User: The target is an exonuclease from an unclassified Caudoviricetes virus, possibly just one domain of it, and the binder is a 79-residue minibinder. Where do they meet?

Target sequence: MNEQVQALAEALEDIDERIQEAKDAMIAADSAQIYHQAFEAKVDLLRDRQRIVEQLEELGSEDPDL

Starting binder: SRKALTKLVKDLQSVLRRAAKKHIGNPDLEKLVKVAYELARDHIKALEKALKEGDPKKIAAAAKVTRKALALAQSLEAQ

Co-folded model of the target and the binder:
């Protein structure tokens, strides 16, 4: 349980770093095409992030006191 | 000019509102428009901050990224 939660937390940190990289790439983009590619990357990362958040919420709901 | 930047912001907001309305009922496109709207809000905020500071380099950079956001918004509306 703690090892699974730690792995998910580490994945969130990696995803948040990659989201920031996508945001930085949009600001630095030399063309609308590069801006659009970074936008799509951010959208994909946000979907992956939401999946991890849902997994963490599911693990928290297994608490018998809930 | 300030007038051109005001028009840029209004155009971006208008295109995003139209794209949001057009894609009601399509969850994939609704998500894309929502993310684009949030980015546009951030770009507009950065532009407004640069205008307040009076830094021409920051103004030009914020305007440049805001024009790219407009091109993206127009692409989303066209879908």

Expert: The site is a mostly helical stretch of the target from M26 to R47. Binder helix 2 lays L32, V35, A36 and L39 around target F39, while H43 hydrogen-bonds to target Y35. Helix 3 surrounds that tyrosine with V65, K68, A69 and L72. All structures and effects described here are a model's predictions, plausible but not verified by measurement.

User: With the starting design as the baseline, what does L39K/H43N do?

Expert: Predicted binding is greatly reduced. On helix 2, L39 rests against target M26 and F39, and H43 bonds to target Y35. With both replaced, the binder has no reliable placement. The lysine may be repelled by target K42, and asparagine may be too short to reach the tyrosine, but the two effects cannot be separated.

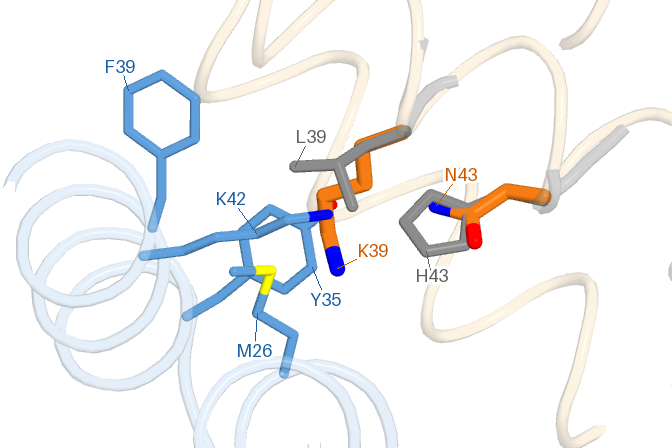
L39K/H43N overlaid on the baseline pose near target M26, Y35, F39 and K42, with old side chains gray, new ones orange and target residues blue. In every panel, a dashed line is a polar contact in that particular model; a bond that most other predictions lack is treated as absent in the text.

User: What about L76A, on helix 3?

Expert: This variant is expected to be a much weaker binder, and its position on the target is uncertain. L76 has no consistent contact with the target, so the contacts do not explain the loss.

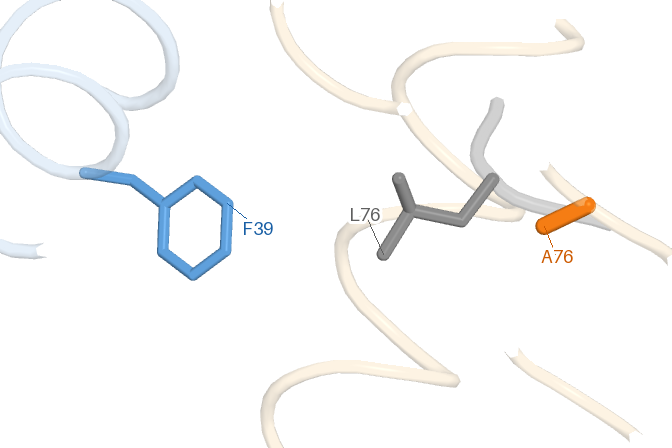
L76A beside target F39.

User: And K31E, on helix 2?

Expert: It comes out far behind in the prediction. K31 only grazes target R47, and with glutamate the binder has no dependable pose. An acid near an arginine looks attractive, so simple charge pairing does not account for this result.

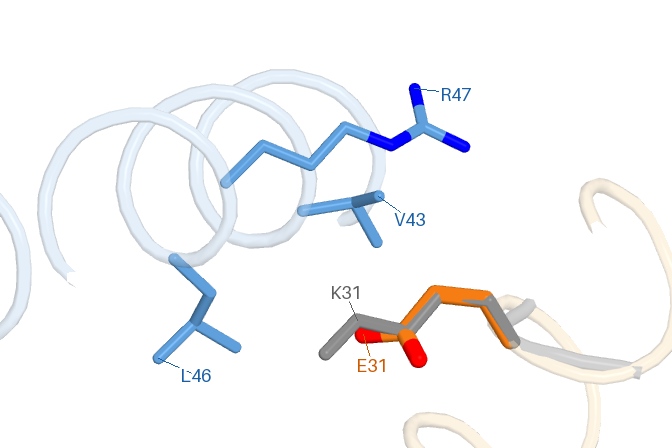
K31E overlaid on the baseline pose near target V43, L46 and R47.

User: How does L72K/S75D fare?

Expert: The pair is predicted to diminish binding sharply. On helix 3, L72 nestles against target Y35, H36 and F39, while S75 just brushes H36. The variant cannot be placed with confidence. Burying new charges against these rings may be costly, though neither swap is tested alone.

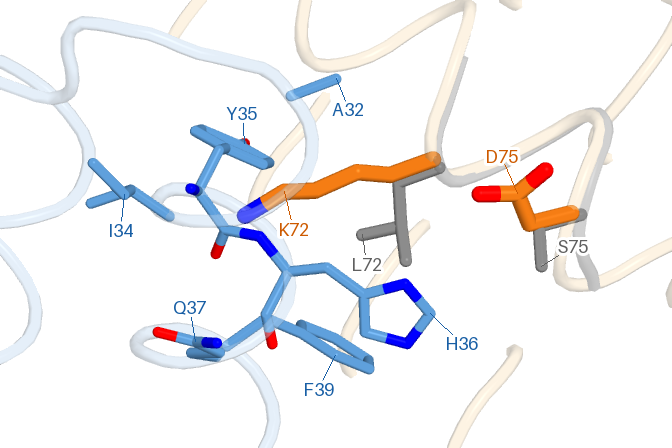
L72K/S75D overlaid on the baseline pose near target Y35, H36 and F39.

User: What happens with L32F?

Expert: Predicted binding is reduced. L32, on helix 2, sits against target F39 and V43, and no clear binding arrangement emerges with phenylalanine. Both side chains are hydrophobic, so the larger, rigid ring may be a poor fit.

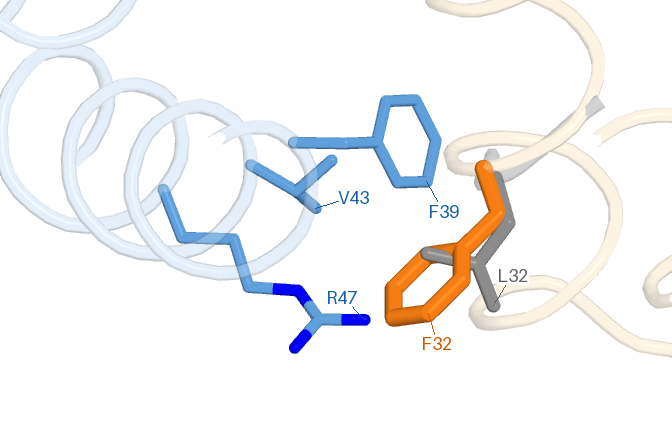
L32F with target F39, V43 and R47.

User: Does P27E make a difference?

Expert: It falls far behind in the prediction. P27, at the start of helix 2, makes no lasting target contact, yet the variant lacks a reliable pose. Proline might help shape the start of the helix, but the contacts offer no explanation.

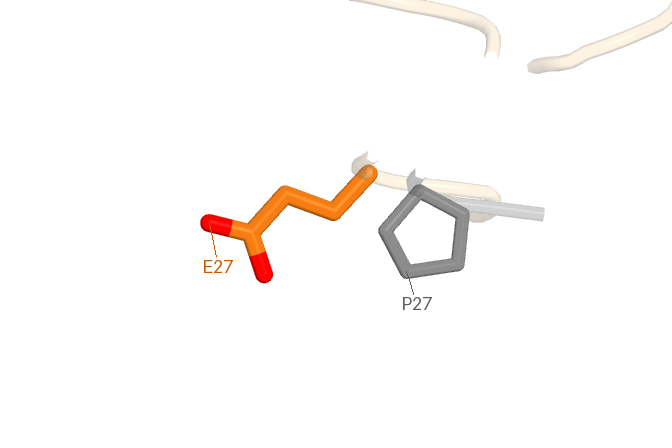
P27E, with no target residue near enough to show.

User: What about V35E/V65T?

Expert: A much weaker binder is expected. V35, on helix 2, covers target F39, V43 and L46, and V65, on helix 3, touches target Y35. After the swaps, the docking is uncertain. Glutamate probably suits that hydrophobic patch poorly, although the threonine may also contribute.

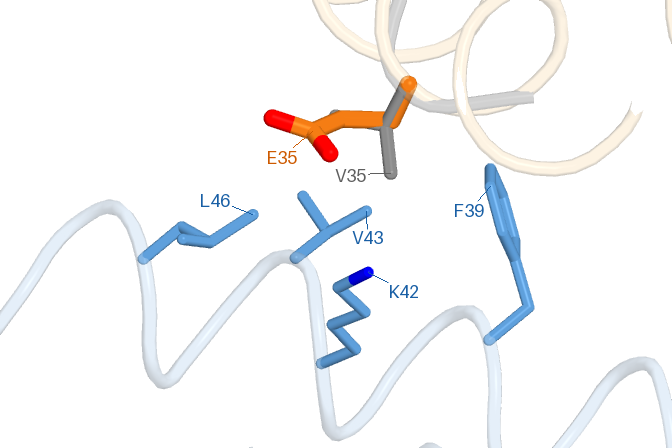
V35E overlaid on the baseline pose near target F39, K42, V43 and L46.

User: And K31L?

Expert: Predicted binding is greatly improved. Where lysine only skims target R47, leucine packs against it, and binder V35 gains contact with target K42. Leucine probably lies along the arginine's hydrocarbon stem without bringing a competing positive charge. Given the glutamate result, nonpolar character seems to matter more here than opposite charge. K31L becomes the baseline.

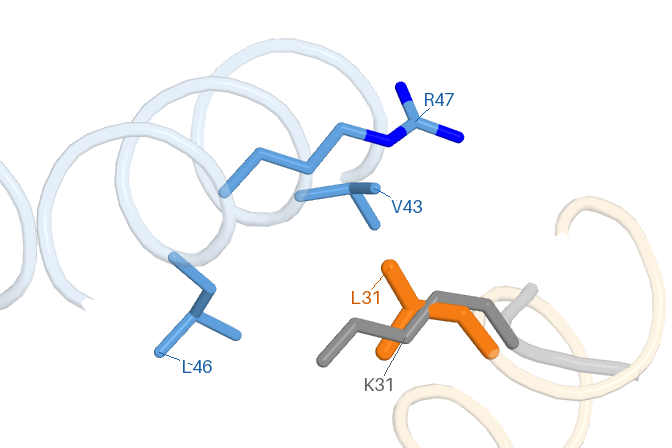
K31L with target V43, L46 and R47.

User: What does L32K do on that baseline?

Expert: It is predicted to boost binding. Lysine keeps leucine's contacts with target F39 and V43 and adds a salt bridge to target E40. Its flexible carbon chain can cover hydrophobic surface while its charged tip reaches the acid. That apparently outweighs the nearby positive charge of target R47 and the loss of packing between binder K68 and target A29. The baseline is now K31L/L32K.

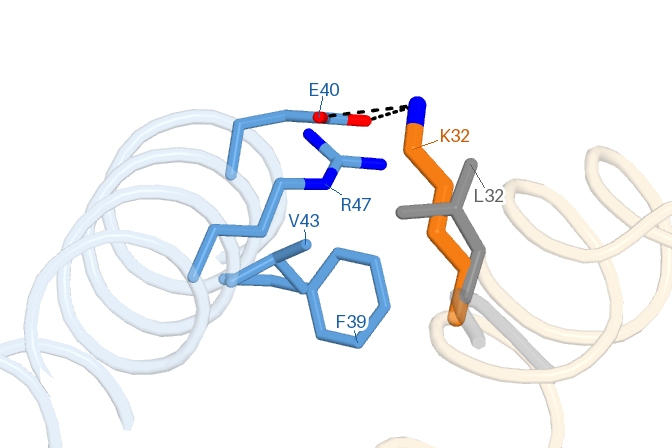
L32K with target F39, E40, V43 and R47.

User: How about V35I/A69W?

Expert: This variant comes out far behind in the prediction. In the baseline, V35 fits among target F39, K42, V43 and L46, and A69, on helix 3, lies against target Y35. Both swaps add bulk, and no trustworthy pose remains. Crowding is a reasonable guess, but it could arise at either position.

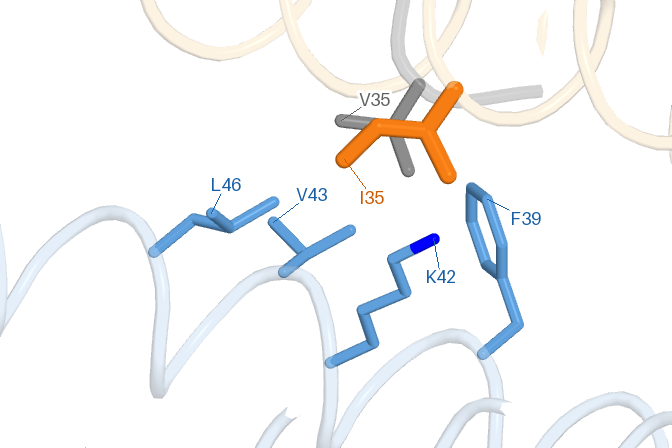
V35I with target F39, K42, V43 and L46.

User: And K32Y/A69M?

Expert: Predicted binding is strongly reduced. Tyrosine still touches target F39 and V43 but gives up the salt bridge to E40. Methionine keeps alanine's contact with target Y35, while binder H43 and K68 lose their packing against target Y35 and A32, respectively. The missing charge pair, extra bulk shifting the helices, or both could be responsible.

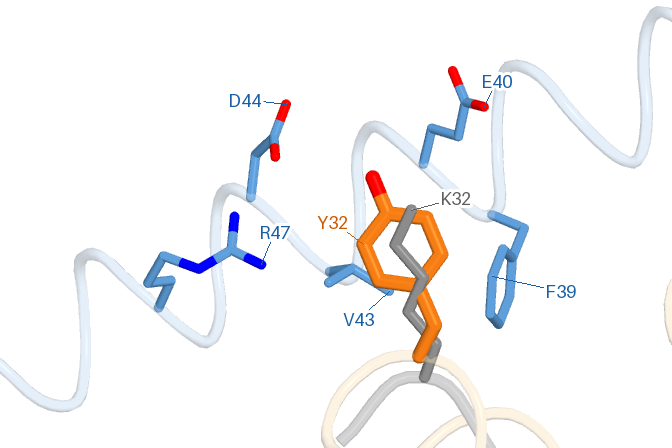
K32Y with target F39, E40, V43, D44 and R47.

User: What happens with L39D/K68N?

Expert: The variant is expected to be a stronger binder. Aspartate loses leucine's contact with target F39 but stays against M26 and forms a salt bridge with K42. On helix 3, asparagine hydrogen-bonds to the backbone of target A32, where lysine bonds to that of A29, and it retains packing against A32 and Y35.

Binder K64 also gains a salt bridge to target D30, while L31 loses contact with target V43 and V35 with target K42. Better charge matching plausibly helps, which fits the poor result of the variant carrying L39K, but neither swap can take the credit alone. Both join the baseline.

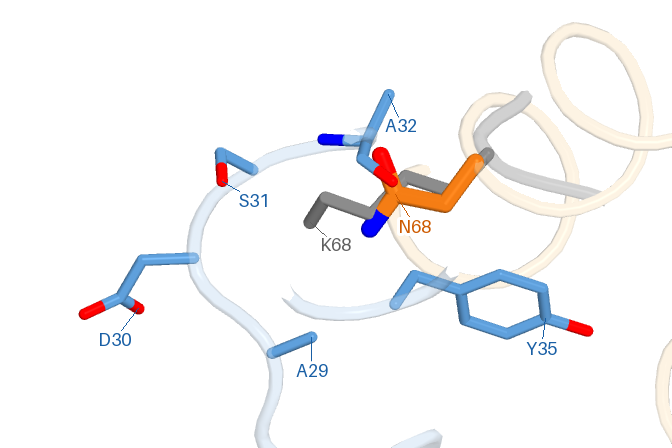
K68N with target A29, D30, S31, A32 and Y35.

User: What does K32H/L72V do?

Expert: Predicted binding is essentially unchanged. Histidine keeps the packing against target F39 and V43, with a hydrogen bond to E40 replacing the salt bridge. Valine touches target Y35, H36 and F39 as leucine does, and binder L31 regains target V43. The new residues seem to do much the same jobs, and the baseline stays.

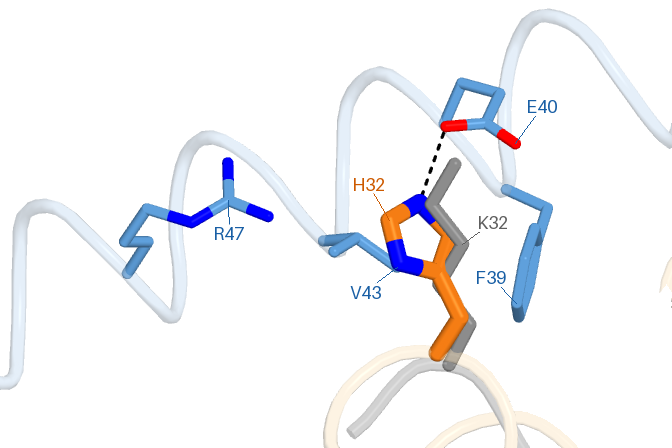
K32H with target F39, E40, V43 and R47.

User: How does N68G/L72Y compare?

Expert: It comes out behind in the prediction. Glycine loses the hydrogen bond to target A32 and hardly reaches Y35. Tyrosine keeps leucine's contacts and adds packing and a hydrogen bond with target E40. Binder K32 loses target F39, while L31 picks up target V43. The gains may not repay the missing side chain at 68, or the tyrosine itself may disturb the fit.

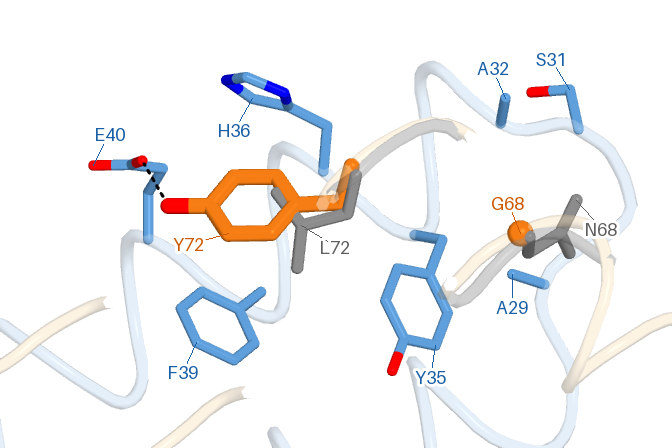
N68G/L72Y with target A32, Y35, H36, F39 and E40.

User: What about H43Y?

Expert: The prediction is about level with the baseline, so the swap is not kept. Like histidine, tyrosine leans on target Y35 and hydrogen-bonds to it. Elsewhere, binder V65 gains contact with target Y35 and N68 bonds to the backbone of target A29, while binder D39, N68 and A69 lose some packing. These shifts appear to cancel out.

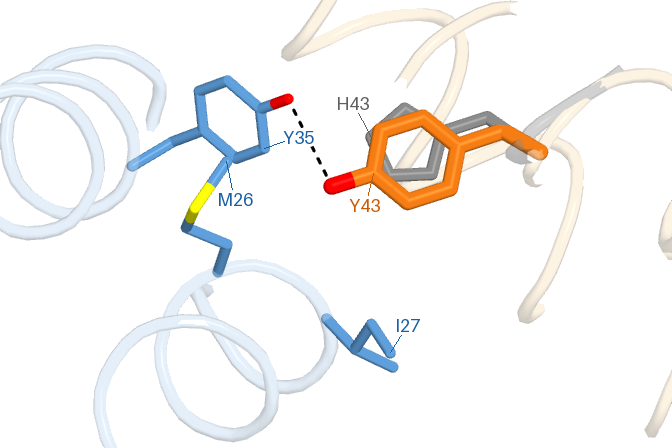
H43Y with target M26, I27 and Y35.

User: And N68M?

Expert: It leaves predicted binding about the same. Methionine gives up the backbone hydrogen bond to target A32 but spreads across target A29, S31, A32 and Y35. Broader packing may make up for the lost bond. The baseline keeps asparagine.

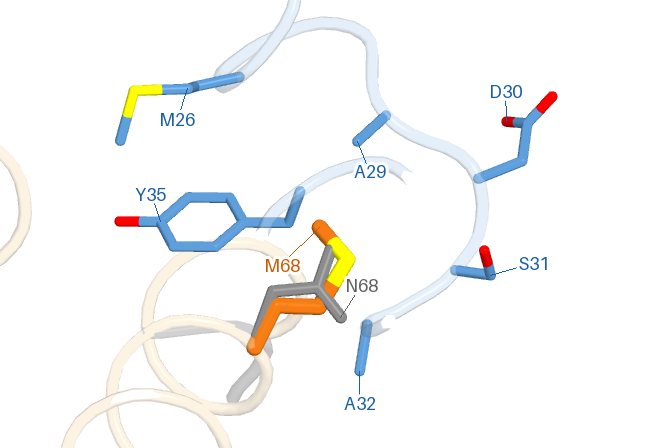
N68M with target A29, S31, A32 and Y35.

User: What does V65T/L72N do?

Expert: Neither a stronger nor a weaker binder is expected. In this baseline V65 rests on target I27, and threonine keeps that contact while bonding to its backbone. Asparagine stays against target Y35 and F39 and hydrogen-bonds to H36. Binder N68 adds a bond to the backbone of target A29, and L76 now meets target F39. The new contacts may just offset the cost of burying polar groups. Neither swap is carried forward.

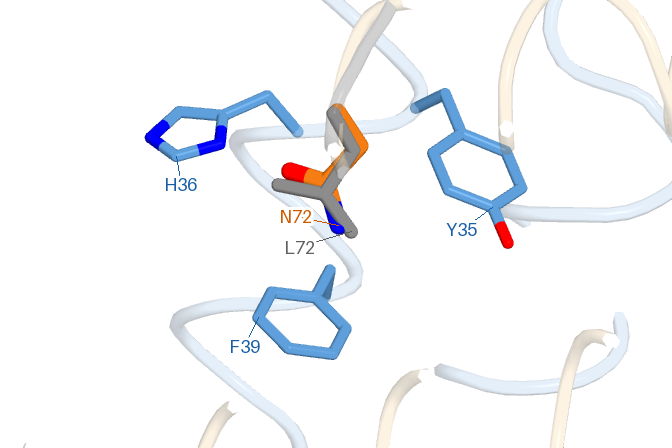
L72N with target Y35, H36 and F39.

User: Which design is best overall?

Expert: K31L/L32K/L39D/K68N, which comes out far ahead of the start in the prediction.

Its sequence is: SRKALTKLVKDLQSVLRRAAKKHIGNPDLELKVKVAYEDARDHIKALEKALKEGDPKKIAAAAKVTRNALALAQSLEAQ

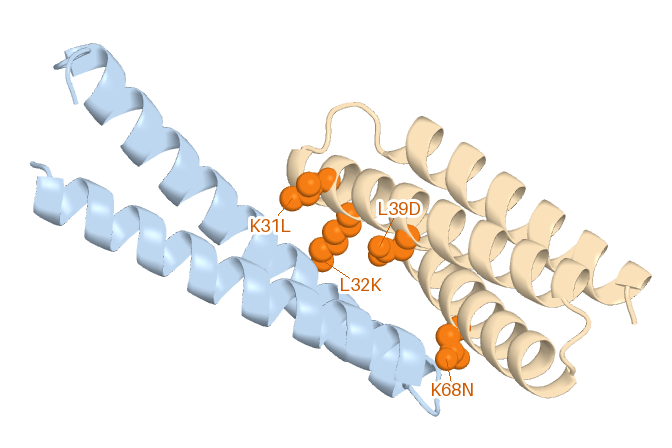
The final complex, with the target pale blue, the binder pale orange and the side chains that differ from the start as orange spheres.

User: What does this target want from a binder?

Expert: The predictions favor close packing around target Y35 and F39, bordered by matching charges. On binder helix 2, that means small nonpolar V35 and A36 over target F39, and leucine at 31 against target R47. Position 32 suits a side chain that both packs and reaches target E40, such as lysine or perhaps histidine. Binder D28, D39 and K64 pair with target R47, K42 and D30, respectively. At 43, either histidine or tyrosine supplies a ring that hydrogen-bonds to target Y35.

On helix 3, they favor keeping alanine at 69, asparagine or methionine at 68, and a modest, uncharged side chain at 72. Binder P27 and L76 are worth retaining despite their lack of steady contacts.

The predictions argue against lysine or glutamate at 31 and phenylalanine at 32. Less certainly, because these swaps come in pairs, they also discourage tyrosine at 32, glutamate or isoleucine at 35, lysine at 39, asparagine at 43, glycine at 68, bulk at 69, and lysine or tyrosine at 72.